# Antibody substitutions at an interface with ThiS

The target is the thiamine biosynthesis protein ThiS from Pseudomonadota: MPRIAFTTHLEALGPVDPTPYAARTVDELLKAVAADYPRITAYVLDDQRRVRKHIAIFVDDVMQPRETALATLLDDDSEVYVMQALSGG

The starting antibody Fv, numbered sequentially along each chain: VH: QVQLVQSGAEVKKPGASVKVSCKGSGYTFSLFFIHWVRQAPGQRLEWIGEILPALGAPYYNQKFKGRVTLTVDISASTAYMELSSLRSEDTAVYYCARGGPNPDNPTTPAVWGQGTLVTVSS VL: DVVMTQSPLSLPVTPGEPASISCRSSQSLQTRNGRNYLNWYLQKPGQSPQLLIYGASNRASGVPDRFSGSGSGTDFTLKISRVEAEDVGVYYCMQAFDYPDTFGQGTKVEIK

Predicted structure:
Amino acid sequence: MPRIAFTTHLEALGPVDPTPYAARTVDELLKAVAADYPRITAYVLDDQRRVRKHIAIFVDDVMQPRETALATLLDDDSEVYVMQALSGG
Amino acid sequence: QVQLVQSGAEVKKPGASVKVSCKGSGYTFSLFFIHWVRQAPGQRLEWIGEILPALGAPYYNQKFKGRVTLTVDISASTAYMELSSLRSEDTAVYYCARGGPNPDNPTTPAVWGQGTLVTVSS
Amino acid sequence: DVVMTQSPLSLPVTPGEPASISCRSSQSLQTRNGRNYLNWYLQKPGQSPQLLIYGASNRASGVPDRFSGSGSGTDFTLKISRVEAEDVGVYYCMQAFDYPDTFGQGTKVEIK
């Protein structure tokens, strides 16, 4: 199963320790996490379900473009990391 | 020890705005939600909204959207709530509260400020 | 909005006796991992609310063990095993599962 972790700065939103969830895309992964962490969707996604500008999502250390991040495919070894975007403030 | 200290009581006329401050100490300010909650005389507590200072991103109760603005100043460890177009029914005690550090329930308002009475009268 | 309904709204108690307060939500507050996003607060006269119970059953730091919470889903209970004079005030349940966060009407506990 892919694993997801949030930076310690966002530990109020989601797990800081890498946590596995059954998912084949980033979208499915975030939905699975939202079942445990009900505020995640409001702070990670906008009303059109795009990654918010102040959020960065990495898959295997590669930042995903916010417009296409949710469609990114995951495999059983995928490591997803969520943090505050460092630029564009 | 974790502490939230709010600004003092305010008396306002209808149509004015009020800005209440909430200064946190004893913890890393950016890591925890700040909630705003009010209580009109004799009424239940009413959630206004929240902000996560690390993101600077507020979420509002829709009842107040368009009149309330939540902001933070991380360098001053201070959160602000501004409520505009005040009406007499906005007379209440306004509280800030920090979310709990517990990983099982991190959004729970756990540590509360002393409250700020806002009185709206003509 | 999730409606939180408390019962009773007024609870006169004798010191040393047990007390029980019910809270029902209009929708389930339970996540898939079994956590319940239900909190209990005490507001003593003239004071700010104080967190007593989070996650339906976990006592907050410094809260006496005479306070306990139970329930899941839509039905929750706060119990005080032996009421003390310092326990007077208004008790609120609160949900933090679905926006906006909402509180019950409050239960006023007073010494009779």

Every structure and outcome here reflects how a prediction model sees the interface, and none is a laboratory measurement.

## Round 1: heavy A57→Q

Heavy A57, in CDR-H2, rests against target Y43. Glutamine is predicted to boost binding greatly, and this variant becomes the working design. The longer side chain keeps that contact, reaches target R52, and hydrogen-bonds to target H54 and the A42 backbone. Its amide probably finds polar partners beyond the reach of a methyl group.

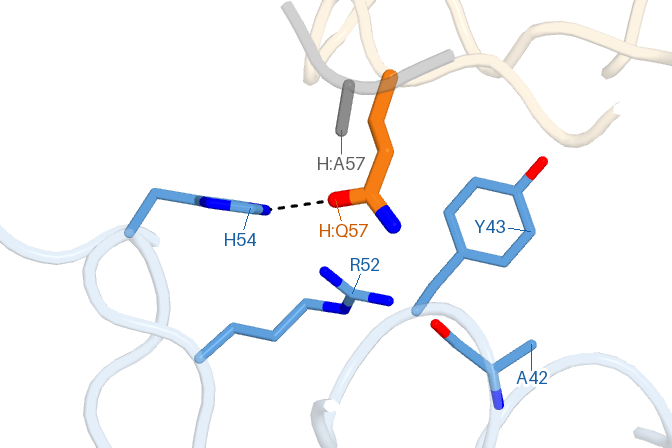
Heavy A57→Q beside target A42, Y43, R52 and H54, with the old side chain gray, the new one orange and the target blue. Dashes in these pictures mark polar contacts in a single prediction; the description keeps to bonds found in a majority of the models.

## Round 2: light D101→Y

Light D101, in CDR-L3, forms a salt bridge with target R39. The tyrosine variant ranks far worse. Tyrosine touches and hydrogen-bonds to the arginine, but a bulky neutral ring seems a poor replacement for a complementary charge.

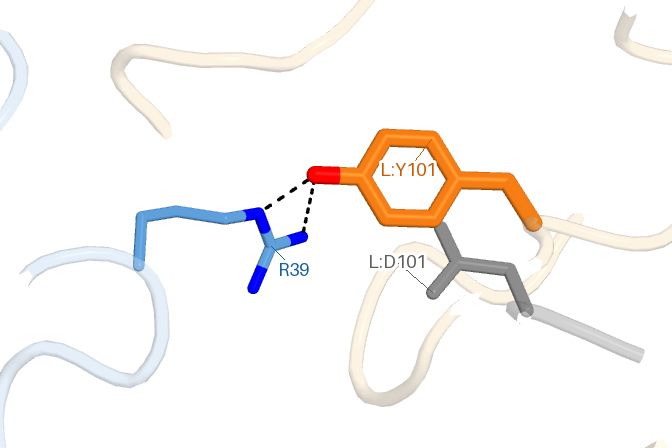
Light D101→Y beside target R39.

## Round 3: heavy F33→M

In CDR-H1, heavy F33 lies against target A12, L13, R39 and Y43. Predicted binding is reduced with methionine. Of those partners it retains only Y43, suggesting that a flexible chain cannot cover this patch as a broad ring does.

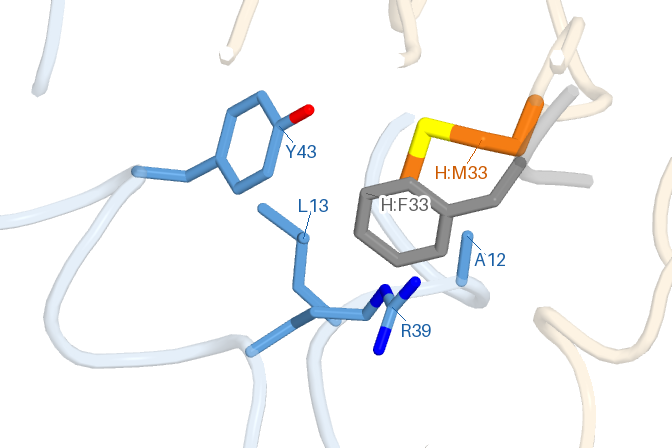
Heavy F33→M among target A12, L13, R39 and Y43.

## Round 4: heavy F33→D + heavy L52→V + light Y99→W

Heavy F33 shares target L13 and Y43 with heavy L52 of CDR-H2, while light Y99, in CDR-L3, touches target A42 and hydrogen-bonds to R39. The combination underperforms badly in silico. The model cannot place it reliably; a charge in the nonpolar patch may contribute, but no substitution is isolated.

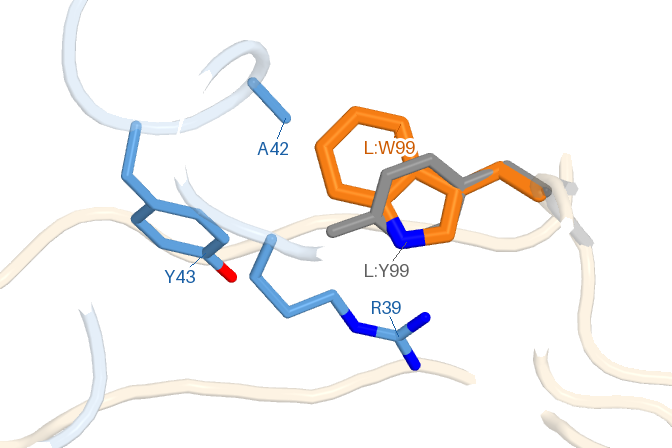
Light Y99→W, overlaid on the earlier pose, near target R39, A42 and Y43.

## Round 5: light D101→W

Tryptophan replaces the aspartate paired with target R39. By the model, this variant is far less likely to bind, and its position is uncertain. As with tyrosine, lost charge and added bulk are both plausible causes.

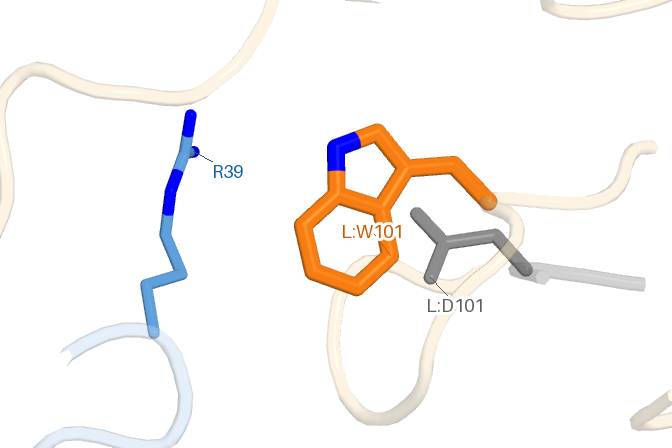
Light D101→W beside target R39.

## Round 6: heavy L55→F

Heavy L55, in CDR-H2, nestles among target L10, H54, I55 and Q84. Phenylalanine is predicted to diminish binding sharply. No dependable arrangement emerges, but the rigid ring may be too large for the space that leucine fills.

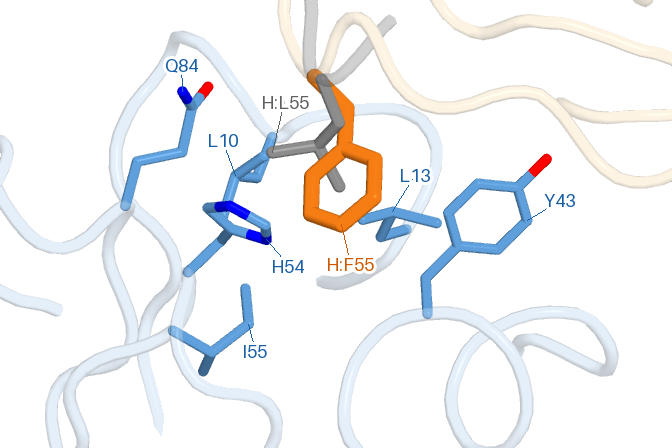
Heavy L55→F among target L10, H54, I55 and Q84.

## Round 7: heavy E50→D + heavy Y59→R + light Y99→L

In CDR-H2, heavy E50 forms a salt bridge with target R39 and a hydrogen bond with Y43, and heavy Y59 touches target A42. Light Y99 meets target R39 and A42. The variant ranks far worse, with no trustworthy geometry. A shorter acid might miss its partners, though the three effects cannot be separated.

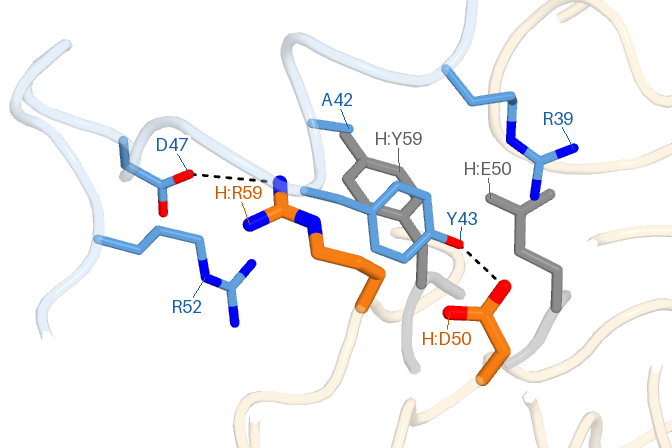
Heavy Y59→R and heavy E50→D near target R39, A42, Y43, D47 and R52.

## Round 8: heavy F33→W + heavy P103→M + light Y99→Q

Heavy F33 and light Y99 both contact target R39, whereas heavy P103, in CDR-H3, only grazes target D36 and Y37. Predicted binding is greatly reduced, and the complex is poorly defined. Crowding by tryptophan or a loop loosened by losing proline could contribute.

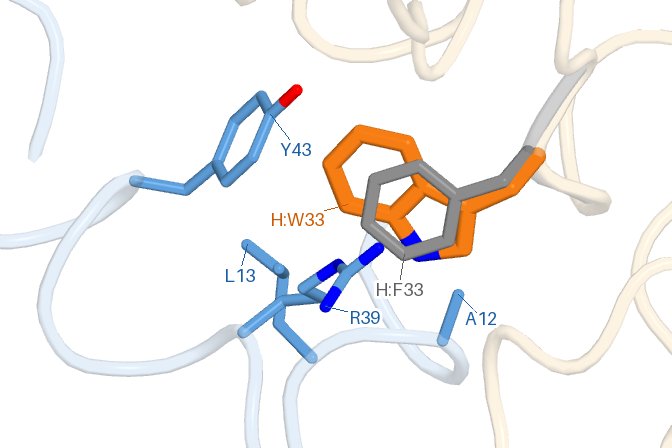
Heavy F33→W, overlaid on the earlier pose, among target A12, L13, R39 and Y43.

## Round 9: heavy L55→Q

A polar amide replaces the leucine lying against target L10 and I55. The variant underperforms severely in silico and has no reliable placement. Together with the phenylalanine result, this suggests that the site needs both nonpolar character and a leucine-like shape.

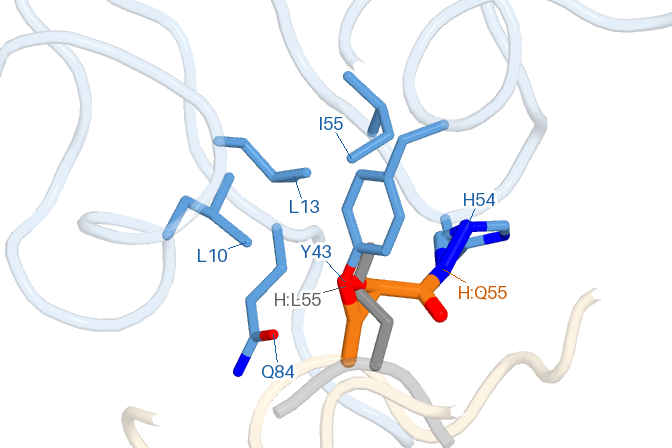
Heavy L55→Q among target L10, H54, I55 and Q84.

## Round 10: light T31→L

Light T31, in CDR-L1, sits against target A35. Leucine ranks far worse. It keeps that contact and adds target D36, so the contacts do not explain the drop.

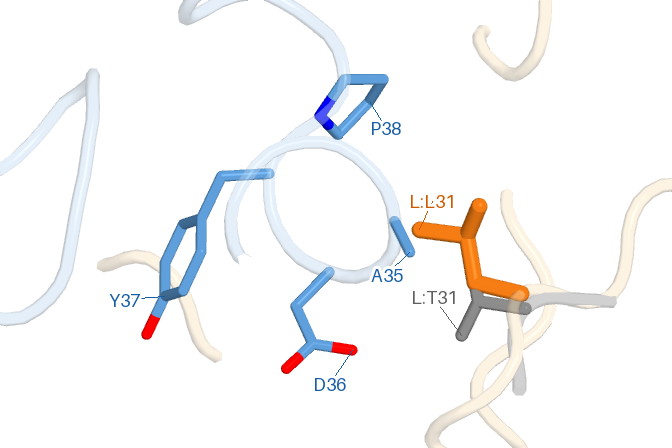
Light T31→L near target A35, D36, Y37 and P38, with the old binder overlaid on the new pose.

## Round 11: light A96→T

Light A96, in CDR-L3, only brushes target P38 and R39. The threonine variant outperforms the working design in silico and replaces it. The backbone of light T96 hydrogen-bonds to target R39, while heavy F33 loses touch with target L13. Alanine makes the same bond in the starting design, so threonine may simply steady the loop in a suitable shape.

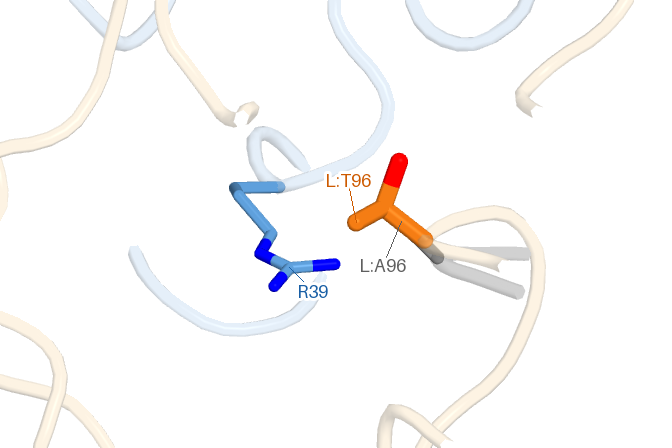
Light A96→T beside target R39.

## Round 12: heavy F33→A + heavy Q57→D + light Y37→H

Heavy F33 covers target A12, R39 and Y43, and heavy Q57 meets target Y43, R52 and H54. Light Y37, in CDR-L1, touches target P38 and hydrogen-bonds to the A35 and D36 backbone. The model finds this variant far less likely to bind and leaves its placement unresolved. Losing the phenylalanine ring is a plausible but unisolated cause.

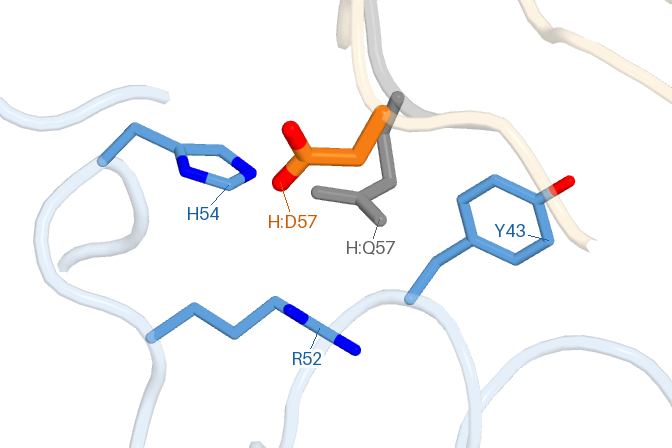
Heavy Q57→D, overlaid on the earlier pose, near target Y43, R52 and H54.

## Round 13: light Y99→F

Light Y99 leans on target R39 and A42 and hydrogen-bonds to the arginine. Predicted binding is essentially unchanged, and the working design keeps tyrosine. Phenylalanine preserves both contacts without the hydrogen bond, so the hydroxyl appears dispensable, although shifted CDR-L1 contacts may compensate.

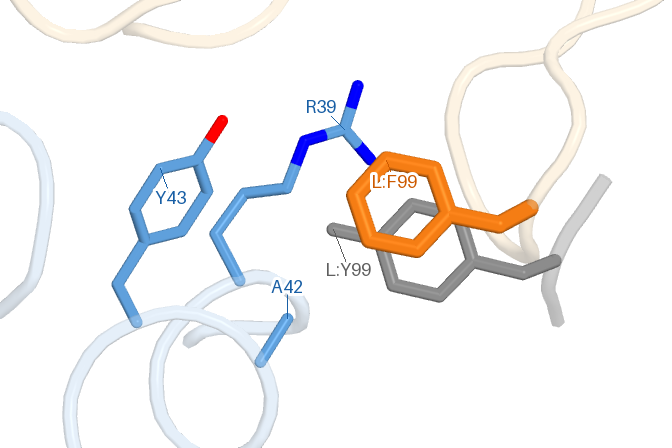
Light Y99→F near target R39, A42 and Y43.

## Round 14: heavy I34→M + heavy P106→K + light Y37→L

Heavy I34, in CDR-H1, has no lasting target contact, and heavy P106, in CDR-H3, touches target A12 and Y37. Light Y37 engages target P38 and the nearby backbone. Predicted binding is improved, and all three substitutions enter the working design.

Heavy K106 keeps target A12 and adds a salt bridge to E11, while heavy M34 makes no stable contact. Light L37 retains target P38 without the hydrogen bonds, and light R32 gains a backbone bond to target A35. The new charge pair may help, but the gain belongs to the set.

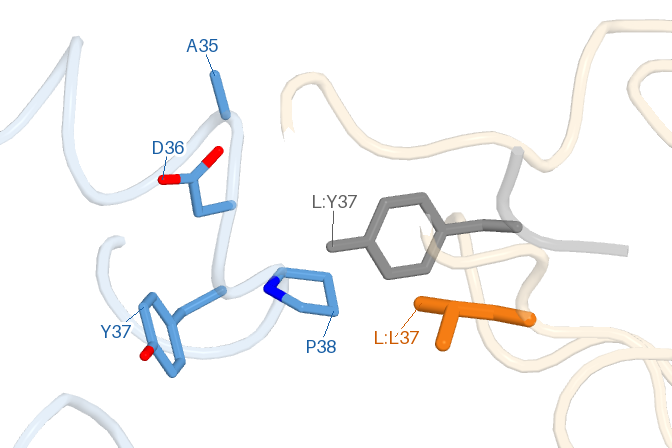
Light Y37→L near target A35, D36, Y37 and P38.

## Round 15: heavy T107→G

Heavy T107, in CDR-H3, presses against target R39. Glycine is predicted to diminish binding greatly. It scarcely reaches the arginine, which also loses its hydrogen bond to light Y99. Threonine probably braces target R39, and glycine may also make the loop too mobile.

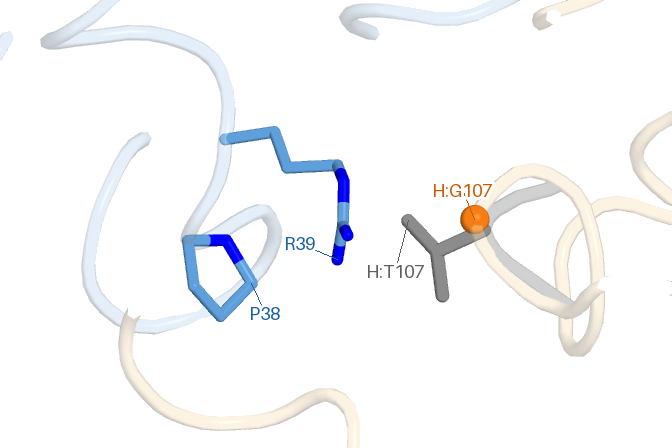
Heavy T107→G beside target P38 and R39.

## Round 16: heavy L31→I + heavy T107→L + light N33→Q

Heavy L31, in CDR-H1, touches target H9; heavy T107 meets target R39; and light N33, in CDR-L1, engages target D36. This combination ranks worse. All these partners remain, heavy L107 also reaches target P38, and light Q33 adds a hydrogen bond to target D36. The richer contacts leave the decline unexplained.

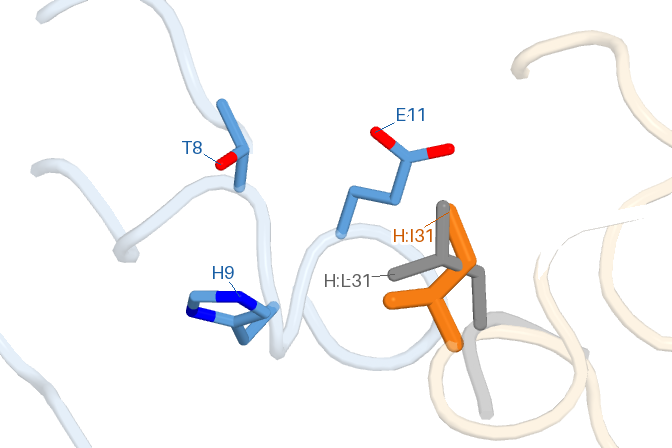
Heavy L31→I near target T8, H9 and E11.

## Round 17: heavy Q57→D + light R35→L + light Y99→L

Heavy Q57 hydrogen-bonds to target H54 and the A42 backbone. Light R35, in CDR-L1, skims target D36 and Y37, and light Y99 contacts target R39 and A42. The variant ranks about level with the working design and is not adopted.

Heavy D57 gives up target A42 and Y43 but keeps the H54 bond and forms a salt bridge with R52. Light L99 touches only target R39, and light L35 has no regular partner. The new charge pair may offset the losses.

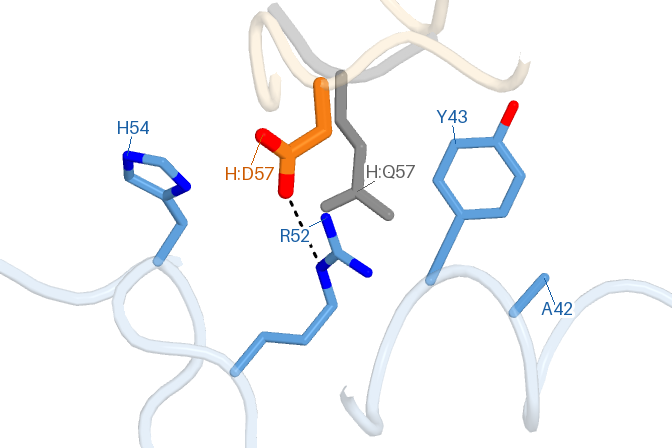
Heavy Q57→D near target A42, Y43, R52 and H54.

## Round 18: heavy I51→W + light T31→K + light N33→H

Heavy I51, in CDR-H2, makes only glancing contact with target Y43, while light T31 and light N33 lie against target D36. Predicted binding is sharply reduced. Without a credible complex, the contacts cannot show which substitution is responsible.

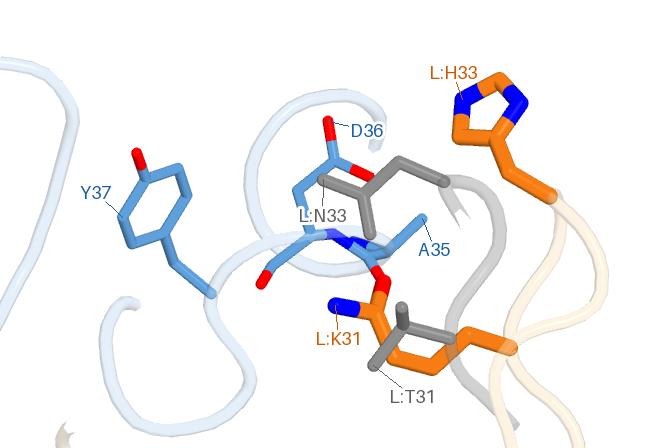
Light T31→K and light N33→H near target A35, D36 and Y37.

## The final design

The best design of the series comes from round 14 and ranks far better than the start. It carries heavy I34→M + heavy A57→Q + heavy P106→K + light Y37→L + light A96→T.

Its sequence: VH: QVQLVQSGAEVKKPGASVKVSCKGSGYTFSLFFMHWVRQAPGQRLEWIGEILPALGQPYYNQKFKGRVTLTVDISASTAYMELSSLRSEDTAVYYCARGGPNPDNKTTPAVWGQGTLVTVSS VL: DVVMTQSPLSLPVTPGEPASISCRSSQSLQTRNGRNLLNWYLQKPGQSPQLLIYGASNRASGVPDRFSGSGSGTDFTLKISRVEAEDVGVYYCMQTFDYPDTFGQGTKVEIK

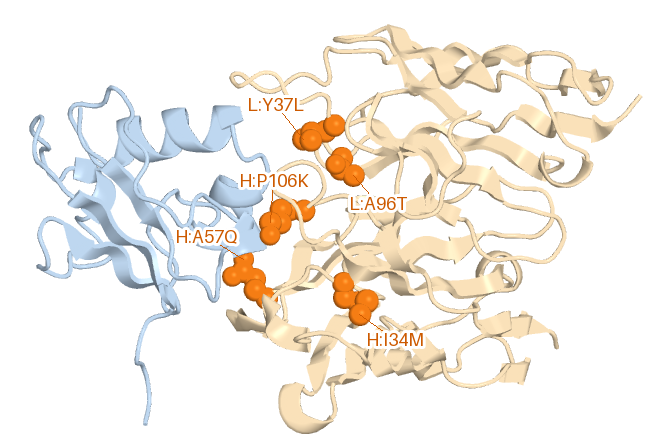
The whole final complex, with the target pale blue, the binder pale orange and side chains that differ from the start as orange spheres.

## What ThiS wants from a binder

The predictions favor a binder that surrounds target R39. Acids at heavy 50 and light 101 pair with its charge, heavy F33 and heavy T107 flank it, and the backbone of light T96 hydrogen-bonds to it. Light 99 adds a contact that tyrosine or phenylalanine can supply.

In CDR-H2, they favor leucine at heavy 55, against target L10 and I55, and a polar side chain at heavy 57 that reaches target R52 and H54, with glutamine best supported. Lysine at heavy 106, facing target E11, is favored as part of a set with heavy M34 and light L37.

The model disfavors aromatic rings in place of light D101, phenylalanine or glutamine at heavy 55, loss of the ring at heavy 33, glycine at heavy 107 and leucine at light 31. Extra contacts around target D36 are no assurance of better predicted binding.